A binder for this site must suit a largely helical surface on which greasy side chains lie among arginines, lysines and amides. Covering the nonpolar parts displaces water favorably, but any polar group buried along the way needs a new partner. The target is a COX assembly mitochondrial protein from Zoopagales, or possibly one domain of it, and the binder is a nanobody.

Target sequence: MHTLTRQEEEQLLTEFQKRARKHCDPAIKAFADCATGRTVSVIWACRPLQREMNACLKSYGESGELERMKLELLRQKRARAAAASQASTAETRSE

Starting nanobody: EVQLVESGGGVVQPGGSLRLSCVASRIDLFSFAIAWYRQTPGNQRDWLATIFAFGPAKYADSVKGRFTVSRDNAKNTVYLQMNSLRPEDTALYYCRDFDGDYWGQGTLVTVSS

Predicted structure:
């Protein structure tokens, strides 16, 4: 109950990737524009832009954002469980 | 340094299919471009395909339409799906960080009748 299910972990990763995309959008767009319409030449011609995109994404991953998102979801699950327990306890005391 | 392990090689008949795996154990592959190469005896390693963090995957003309690269970030794995295999696809297959210098041991694919 106070751990994430596999489905919850997959949803967190999806949301994290959305946030990373937004954060690094200028670098991602620069690479995508360079790669559009190219074939093998993307390996050479777009390599600096590919490296910049990867660096931005790596820096975002190293920011601890995914861990913060995981802890917040766990905090919410724990708070809901505690509220349900407190409601049951308060009901008993009123009697 | 990114260290990746190739697996899934084997012996298949012409026209067959095989899926190779490229697994990292200590880093998340989400931010990496991962490339597949192959090598036949006496030759240099040939680039086959690259999957980027974002944007379209790219393929060498020799495998376009037959090979597909994909990633599963939850399993920290990149795959190479090889269809319509031919005897000339017989080689040692490698995956590598596109920007890196590390070569693993590779996984052997043999296509013969």
């Amino acid at each position: 109950m106070h751990t994430l299910t596999r489905q919850e972990e997959e949803q967190l990763l999806t949301e994290f990737q959305k946030r990373a995309r937004k954060h690094c959008d200028p670098a991602i767009k620069a690479f995508a524009d360079c790669a559009t319409g190219r074939t093998v030449s993307v390996i050479w011609a777009c390599r600096p832009l590919q490296r910049e995109m990867n660096a931005c994404l790596k820096s975002y991953g190293e920011s601890g954002e995914l861990e913060r998102m995981k802890l917040e979801l766990l905090r919410q699950k724990r708070a809901r469980a505690a509220a349900a327990s407190q409601a049951s306890t308060a009901e008993t005391r009123s009697e | 340094e990114v260290q990746l392990v190739e697996s899934g090689g084997g012996v298949v008949q012409p026209g067959g299919s095989l899926r190779l795996s490229c697994v990292a154990s200590r880093i998340d592959l989400f931010s990496f471009a991962i490339a597949w190469y192959r090598q036949t005896p006496g030759n240099q390693r040939d680039w086959l395909a690259t999957i980027f963090a974002f944007g379209p995957a790219k393929y060498a003309d020799s495998v376009k339409g037959r090979f597909t690269v994909s990633r599963d970030n939850a399993k920290n794995t990149v795959y190479l799906q090889m269809n319509s295999l031919r005897p000339e696809d017989t080689a040692l297959y490698y995956c590598r960080d596109f920007d890196g210098d590390y070569w693993g041991q590779g996984t052997l694919v043999t296509v013969s009748s």

Every structure and binding effect described here, however plausible, is a computed prediction and not a measurement. Residues are numbered sequentially along each chain, without an antibody numbering scheme. Each mutant is built on the best design so far, the incumbent, and compared with it.

At the outset, the binder's CDR1 sets F30 against target F16, Q17, A20 and L57, and its CDR2 brings F52 and F54 to the surface around target I28, F31 and L57. Framework W47 rests on target V40 and I43, while D99 in CDR3 forms salt bridges with target R47 and R51.

The first mutant combines F30→Y with A33→F and ranks lower than the starting design. It has no reliable modelled pose, so its contacts are unknown. Tyrosine adds a hydroxyl to a ring in mostly nonpolar surroundings, and phenylalanine needs much more room than the alanine that grazed target Q50 and N54. Either could be responsible.

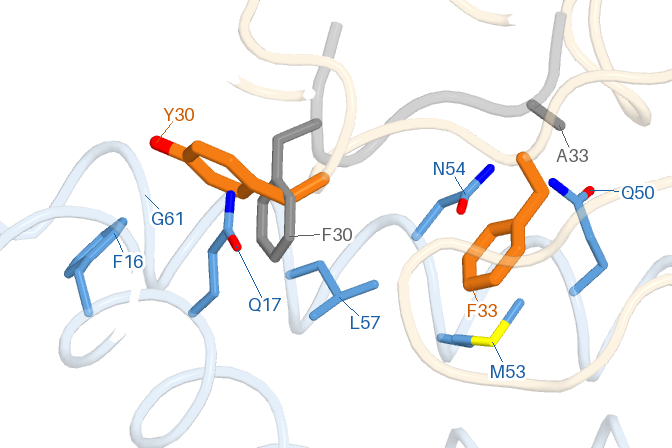
F30→Y and A33→F near target F16, Q17, Q50, N54 and L57, with old side chains in gray, new ones in orange and target residues in blue. Dashes in these pictures mark polar contacts in a single prediction; the description keeps to bonds found in a majority of the models.

Pairing F30→Y with F98→G is predicted to impair binding. Again the model cannot place the binder with confidence. Glycine removes the ring that lay against target I43 and R47 and may loosen CDR3. The tyrosine is common to both mutants so far, but neither tests it alone.

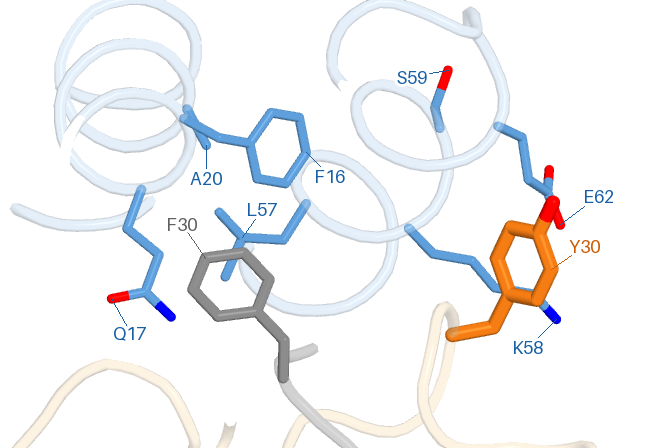
F30→Y laid onto the earlier design's pose, near target F16, Q17, A20 and L57.

With D99→Y, the nanobody is less likely to bind, by the model. The aspartate paired with target R47 and R51 and hydrogen-bonded to target Q50. No dependable pose emerges for the tyrosine, but a bulky, neutral ring is presumably a poor replacement for a carboxylate between two arginines.

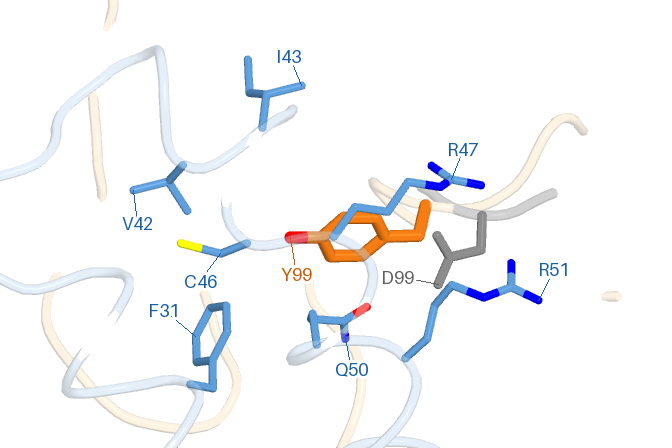
D99→Y with target R47, Q50 and R51 among the surrounding residues.

The substitutions S31→P, K58→L and D99→I together are predicted to diminish binding. Their placement on the target is uncertain. Proline constrains CDR1 where serine touched target L57 and K58, leucine cannot make the binder lysine's hydrogen bonds to the backbone of target A35 and R38, and isoleucine removes the charge at binder position 99. These effects cannot be separated.

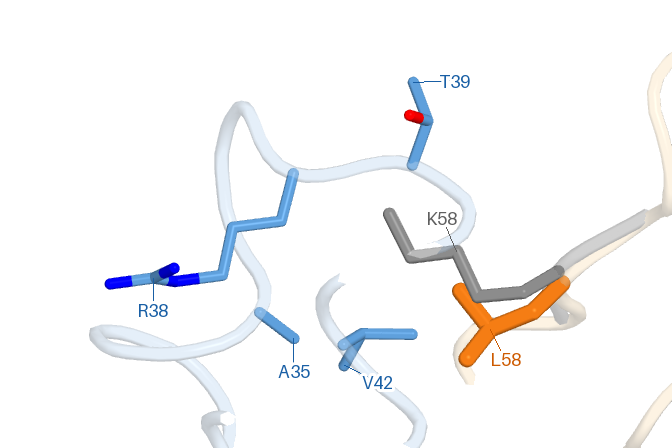
K58→L laid onto the earlier design's pose, beside target A35, R38, T39 and V42.

D99→A on its own ranks lower. It too lacks a trustworthy pose. Alanine is too small to crowd its neighbors, so the likely cost is the loss of the aspartate's polar contacts. That would also explain the tyrosine result without any need for a clash.

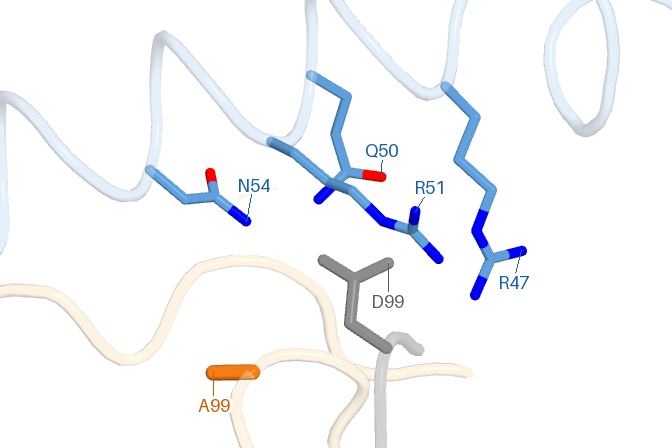
D99→A laid onto the earlier design's pose, near target R47, Q50, R51 and N54.

A mutant carrying D28→F and K58→I is predicted to improve binding. The aspartate in CDR1 had no lasting contact, whereas the phenylalanine reaches target L13, F16 and L66. In CDR2, isoleucine gives up the lysine's hydrogen bonds and settles against target T39 and I43, and nearby binder F52 picks up target V42. Both substitutions exchange a charge for nonpolar contact, which plausibly suits these patches, although their shares of the gain are unknown. This mutant becomes the incumbent.

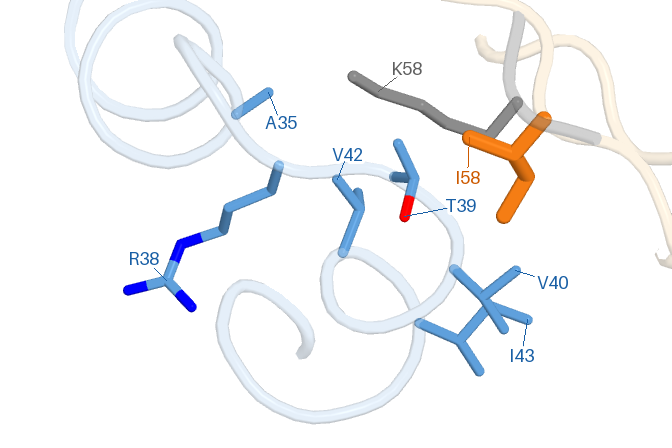
K58→I near target A35, R38, T39, V40, V42 and I43.

Adding A33→T, G55→Y and F98→E is predicted to boost binding greatly. Threonine lies against target Q50 and hydrogen-bonds to target N54, both of which alanine only brushed. Tyrosine, replacing a residue with no side chain, covers target F31, A32 and A35 and hydrogen-bonds to the backbone of that A35. Glutamate loses the phenylalanine's contact with target I43 and only skims target R47 and R51, though its charge complements theirs. The new contacts at binder positions 33 and 55 offer a likely explanation, but no substitution is isolated. All three are carried forward.

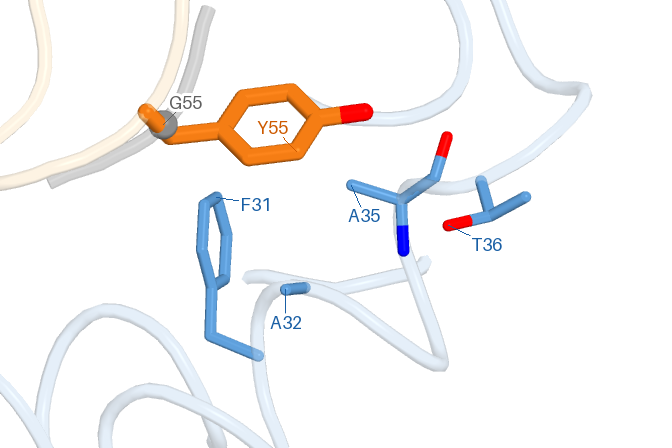
G55→Y beside target F31, A32, A35 and T36.

D99→P ranks below this new incumbent. In the current pose the aspartate hydrogen-bonds to target Q50 and N54, while proline merely leans on target R51. Binder T33 gains a hydrogen bond to target Q50, apparently without making up the difference. The missing carboxylate is again a likely cause, and proline's rigidity may add to it.

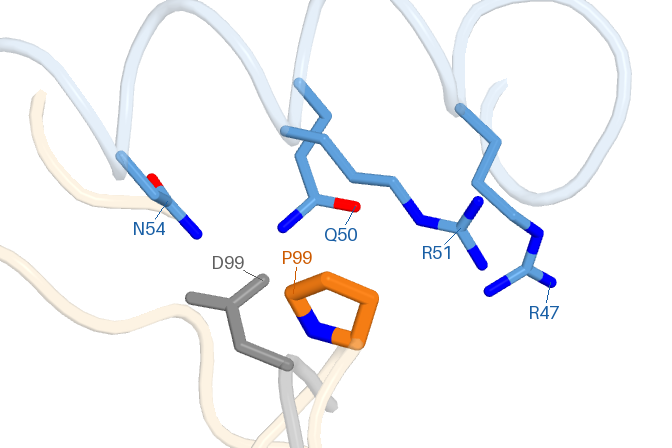
D99→P with target R47, Q50, R51 and N54.

Making F52→V and Y55→H in CDR2 is predicted to impair binding severely. Valine still touches target F31 and V42 but no longer reaches target Q50. Histidine leaves target F31 and A32, lying instead on target A35 and V42 with a hydrogen bond to the backbone of target R38. Binder F30 also loses target F16 and A20. The smaller pair probably covers the surface around target F31 less well, even with a hydrogen bond retained.

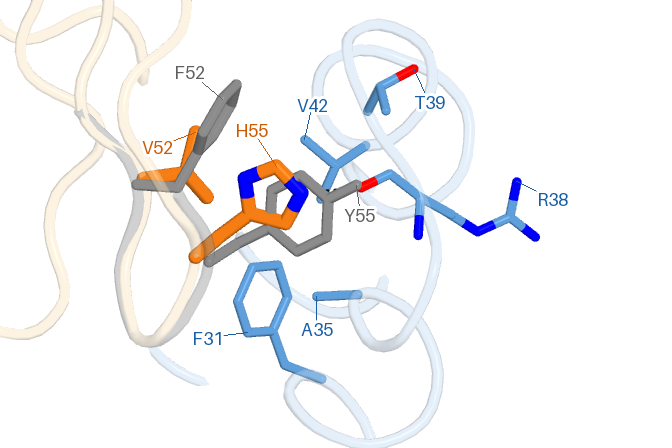
Y55→H and F52→V, with the old binder laid onto the new pose, near target F31, A35, R38 and V42.

The single substitution S31→F ranks higher. Serine touched only target L57 and K58, but the ring spreads across target F16, A20, L57, Y60 and G61, and its backbone hydrogen-bonds to target N54. Target glycine and alanine take up little room, which probably lets a large ring nestle among the hydrophobic neighbors. Elsewhere, binder F28 shifts toward target L13 and Q17, binder F30 loses target F16, and binder D97 gains a salt bridge with target K58. The phenylalanine joins the incumbent.

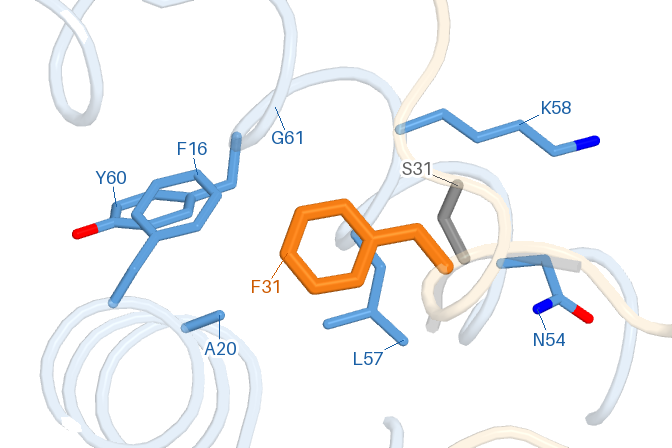
S31→F among target F16, A20, N54, L57, Y60 and G61.

With F31→M, Y55→E and D99→Q, the binder is much less likely to bind, by the model. Methionine keeps target F16, L57 and G61 but loses target A20 and Y60. Glutamate puts a charge against nonpolar target F31 and A32 and lacks the tyrosine's hydrogen bond. Glutamine makes no persistent contact where aspartate, in this incumbent, engaged target Q50, R51 and K58. Separate parts of the interface are disturbed at once, so the loss cannot be assigned to one.

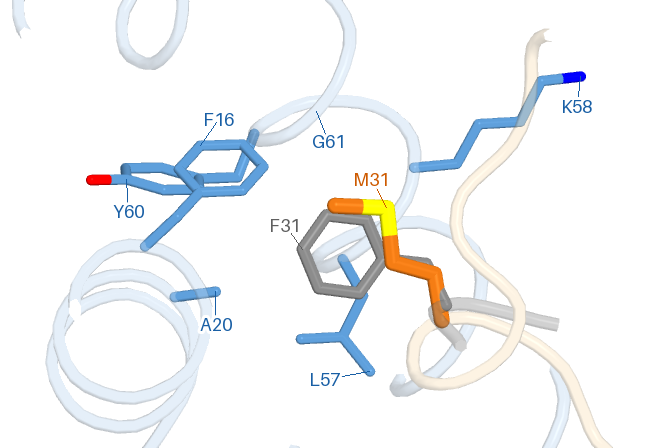
F31→M near target F16, A20, L57, Y60 and G61.

The combination of F54→W and D97→L ranks far lower. Tryptophan touches the same residues as phenylalanine, target Q17, R21, I28 and L57, so its extra bulk finds no new partner. Leucine gives up the salt bridge to target K58. In CDR1, binder F28 slips off target L13 and Q17, and binder F31 loses its backbone hydrogen bond. The lost charge pair, a pose nudged by the larger ring, or both could account for the result.

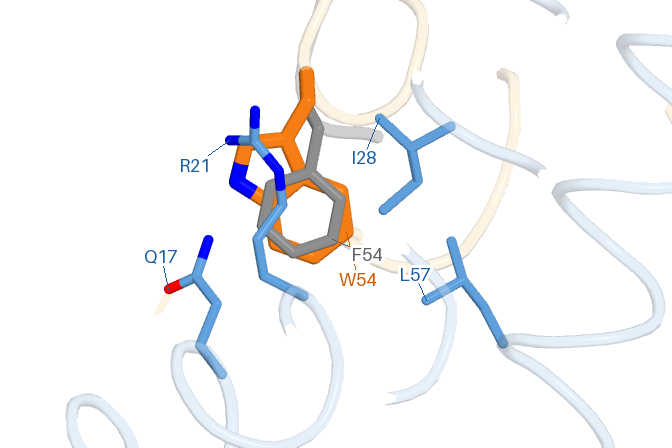
F54→W against target Q17, R21, I28 and L57.

F54→L alone is predicted to diminish binding sharply. Leucine retains target R21, I28 and L57 but falls short of target Q17, and binder F28 loses target L13, F16 and Q17. The local change is modest for so large an effect. One inference is that the shape of phenylalanine helps set a pose in which CDR1 also fits, something hydrophobicity alone does not provide.

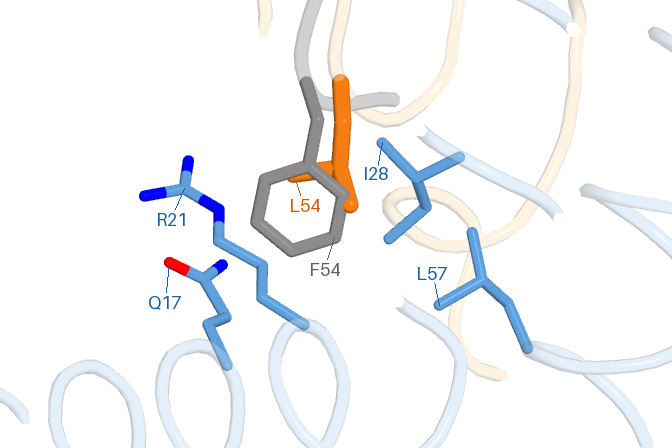
F54→L against target Q17, R21, I28 and L57.

Substituting F32→D gives a mutant that ranks far below the incumbent. The ring lay against target K58, and the aspartate forms a salt bridge with that same lysine. Meanwhile binder F28 loses target L13 and Q17, and binder F31 loses target G61. The ring may support the shape of CDR1, and an exposed charge pair, which competes with water, may be worth little in exchange.

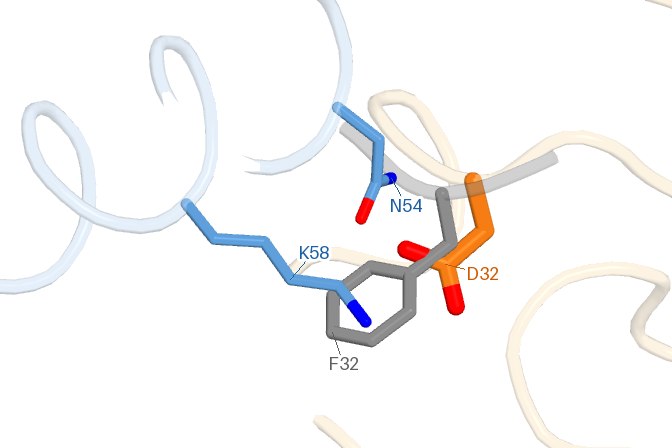
F32→D near target N54 and K58.

Together, F30→G, F54→Q and Y55→D are predicted to impair binding greatly. The model finds no convincing pose. Gone are the rings that met target Q17, the patch around target I28 and L57, and the surface at target F31, A32 and A35. Glycine and two polar side chains presumably cannot replace that much nonpolar cover.

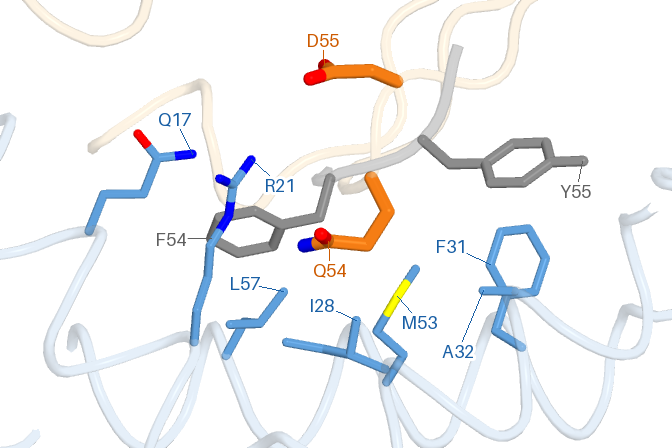
F54→Q and Y55→D near target Q17, R21, I28, F31, A32 and L57.

A mutant with F32→L, T33→I and A53→Y is far less likely to bind, by the model. Leucine does not hold the ring's contact with target K58. Isoleucine still meets target Q50 and N54, but has no hydroxyl for the threonine's hydrogen bond. Tyrosine only grazes target Q17, where alanine sat lightly near target M53, N54 and L57. The added bulk seems to offer little in return for the lost contacts.

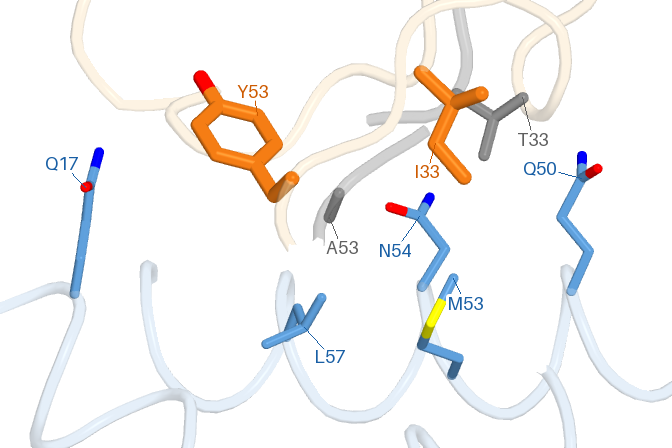
T33→I and A53→Y near target Q17, Q50, M53, N54 and L57.

F31→N with T33→A ranks much lower. Of the ring's partners, asparagine keeps only target L57, and alanine returns to brushing target Q50 and N54 without a hydrogen bond. Both substitutions give up contacts that arrived with earlier predicted gains, although this pairing cannot show which matters more.

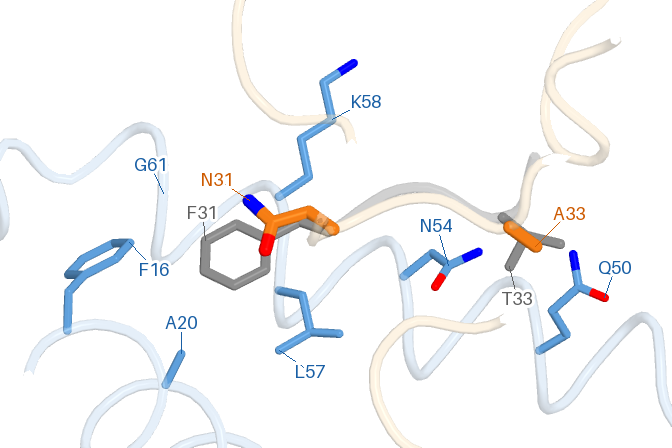
F31→N and T33→A near target F16, A20, Q50, N54 and L57.

By itself, F31→I is predicted to diminish binding greatly. Although hydrophobic, isoleucine likewise holds only target L57, and the backbone hydrogen bond to target N54 disappears. Taken with serine, methionine and asparagine, this suggests that binder position 31 needs the reach and flat face of a ring to span the surface from target A20 to Y60.

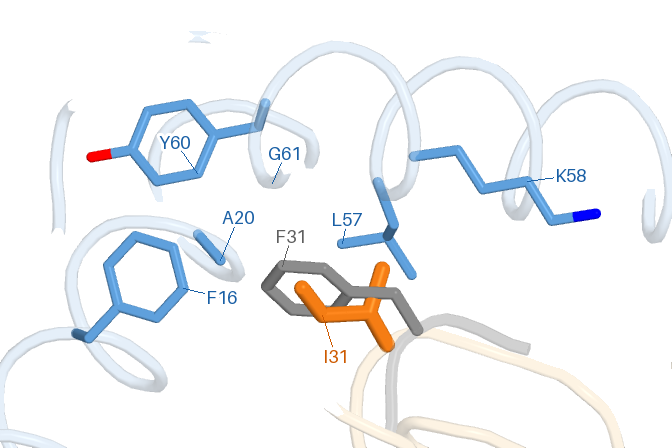
F31→I near target F16, A20, L57, Y60 and G61.

The substitutions F32→E, T33→Y and I58→F are predicted to impair binding substantially. Glutamate forms a salt bridge with target K58. Tyrosine lies along target Q50, M53 and N54 and trades the hydrogen bond to target N54 for one to the backbone of target Q50. Phenylalanine meets target T39 and V42 in place of I43. These reasonable local contacts do not explain the outcome. However, binder F28 loses target L13, F16 and Q17, and some such loss accompanies every replacement of binder F32, hinting again at a displaced CDR1.

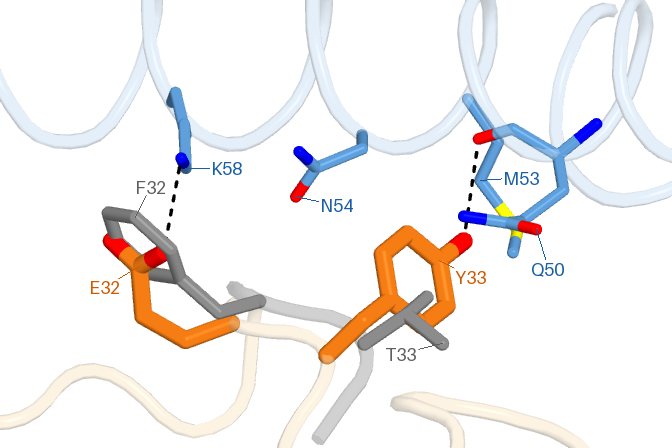
T33→Y and F32→E near target Q50, M53, N54 and K58.

The best design overall is therefore the incumbent established by S31→F, which also carries D28→F, A33→T, G55→Y, K58→I and F98→E. It ranks far higher than the starting nanobody, and its interface is predicted with confidence.

Final nanobody: EVQLVESGGGVVQPGGSLRLSCVASRIFLFFFTIAWYRQTPGNQRDWLATIFAFYPAIYADSVKGRFTVSRDNAKNTVYLQMNSLRPEDTALYYCRDEDGDYWGQGTLVTVSS

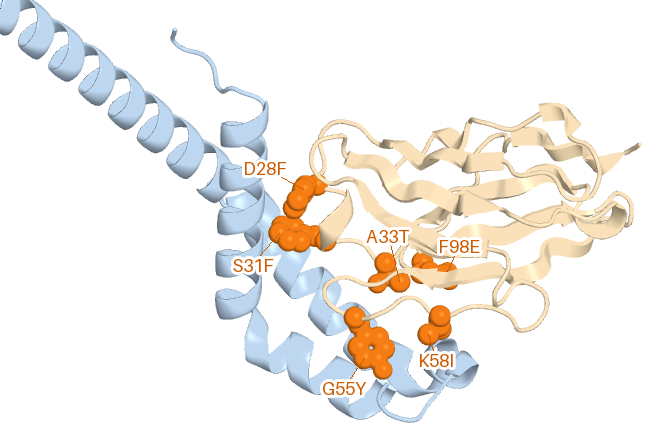
The whole final complex, with the target in pale blue, the binder in pale orange and side chains that differ from the start as orange spheres.

For this target, the predictions favor aromatic cover of the nonpolar surface, with polar groups at particular spots. The clearest evidence, from single substitutions, supports phenylalanine at binder position 31 over target F16, A20, L57 and Y60, at 54 beside target R21 and I28, and at 32 against target K58. It also supports aspartate at binder position 99, facing target Q50 and the neighboring basic residues.

Other preferences rest on grouped substitutions and are less certain. In the binder, they are F28 toward target L13 and F16, F52 and Y55 around target F31, I58 on target I43, a small hydrogen-bonding T33 at target N54, and D97 opposite target K58. Binder E98 is compatible with the best pose, but its own contribution is unknown.

The predictions argue against exchanging the key rings for aliphatic or polar side chains, removing the charge at binder position 99, or giving up binder F32 for a salt bridge. They favor new contacts that leave the fit of the surrounding loops largely intact.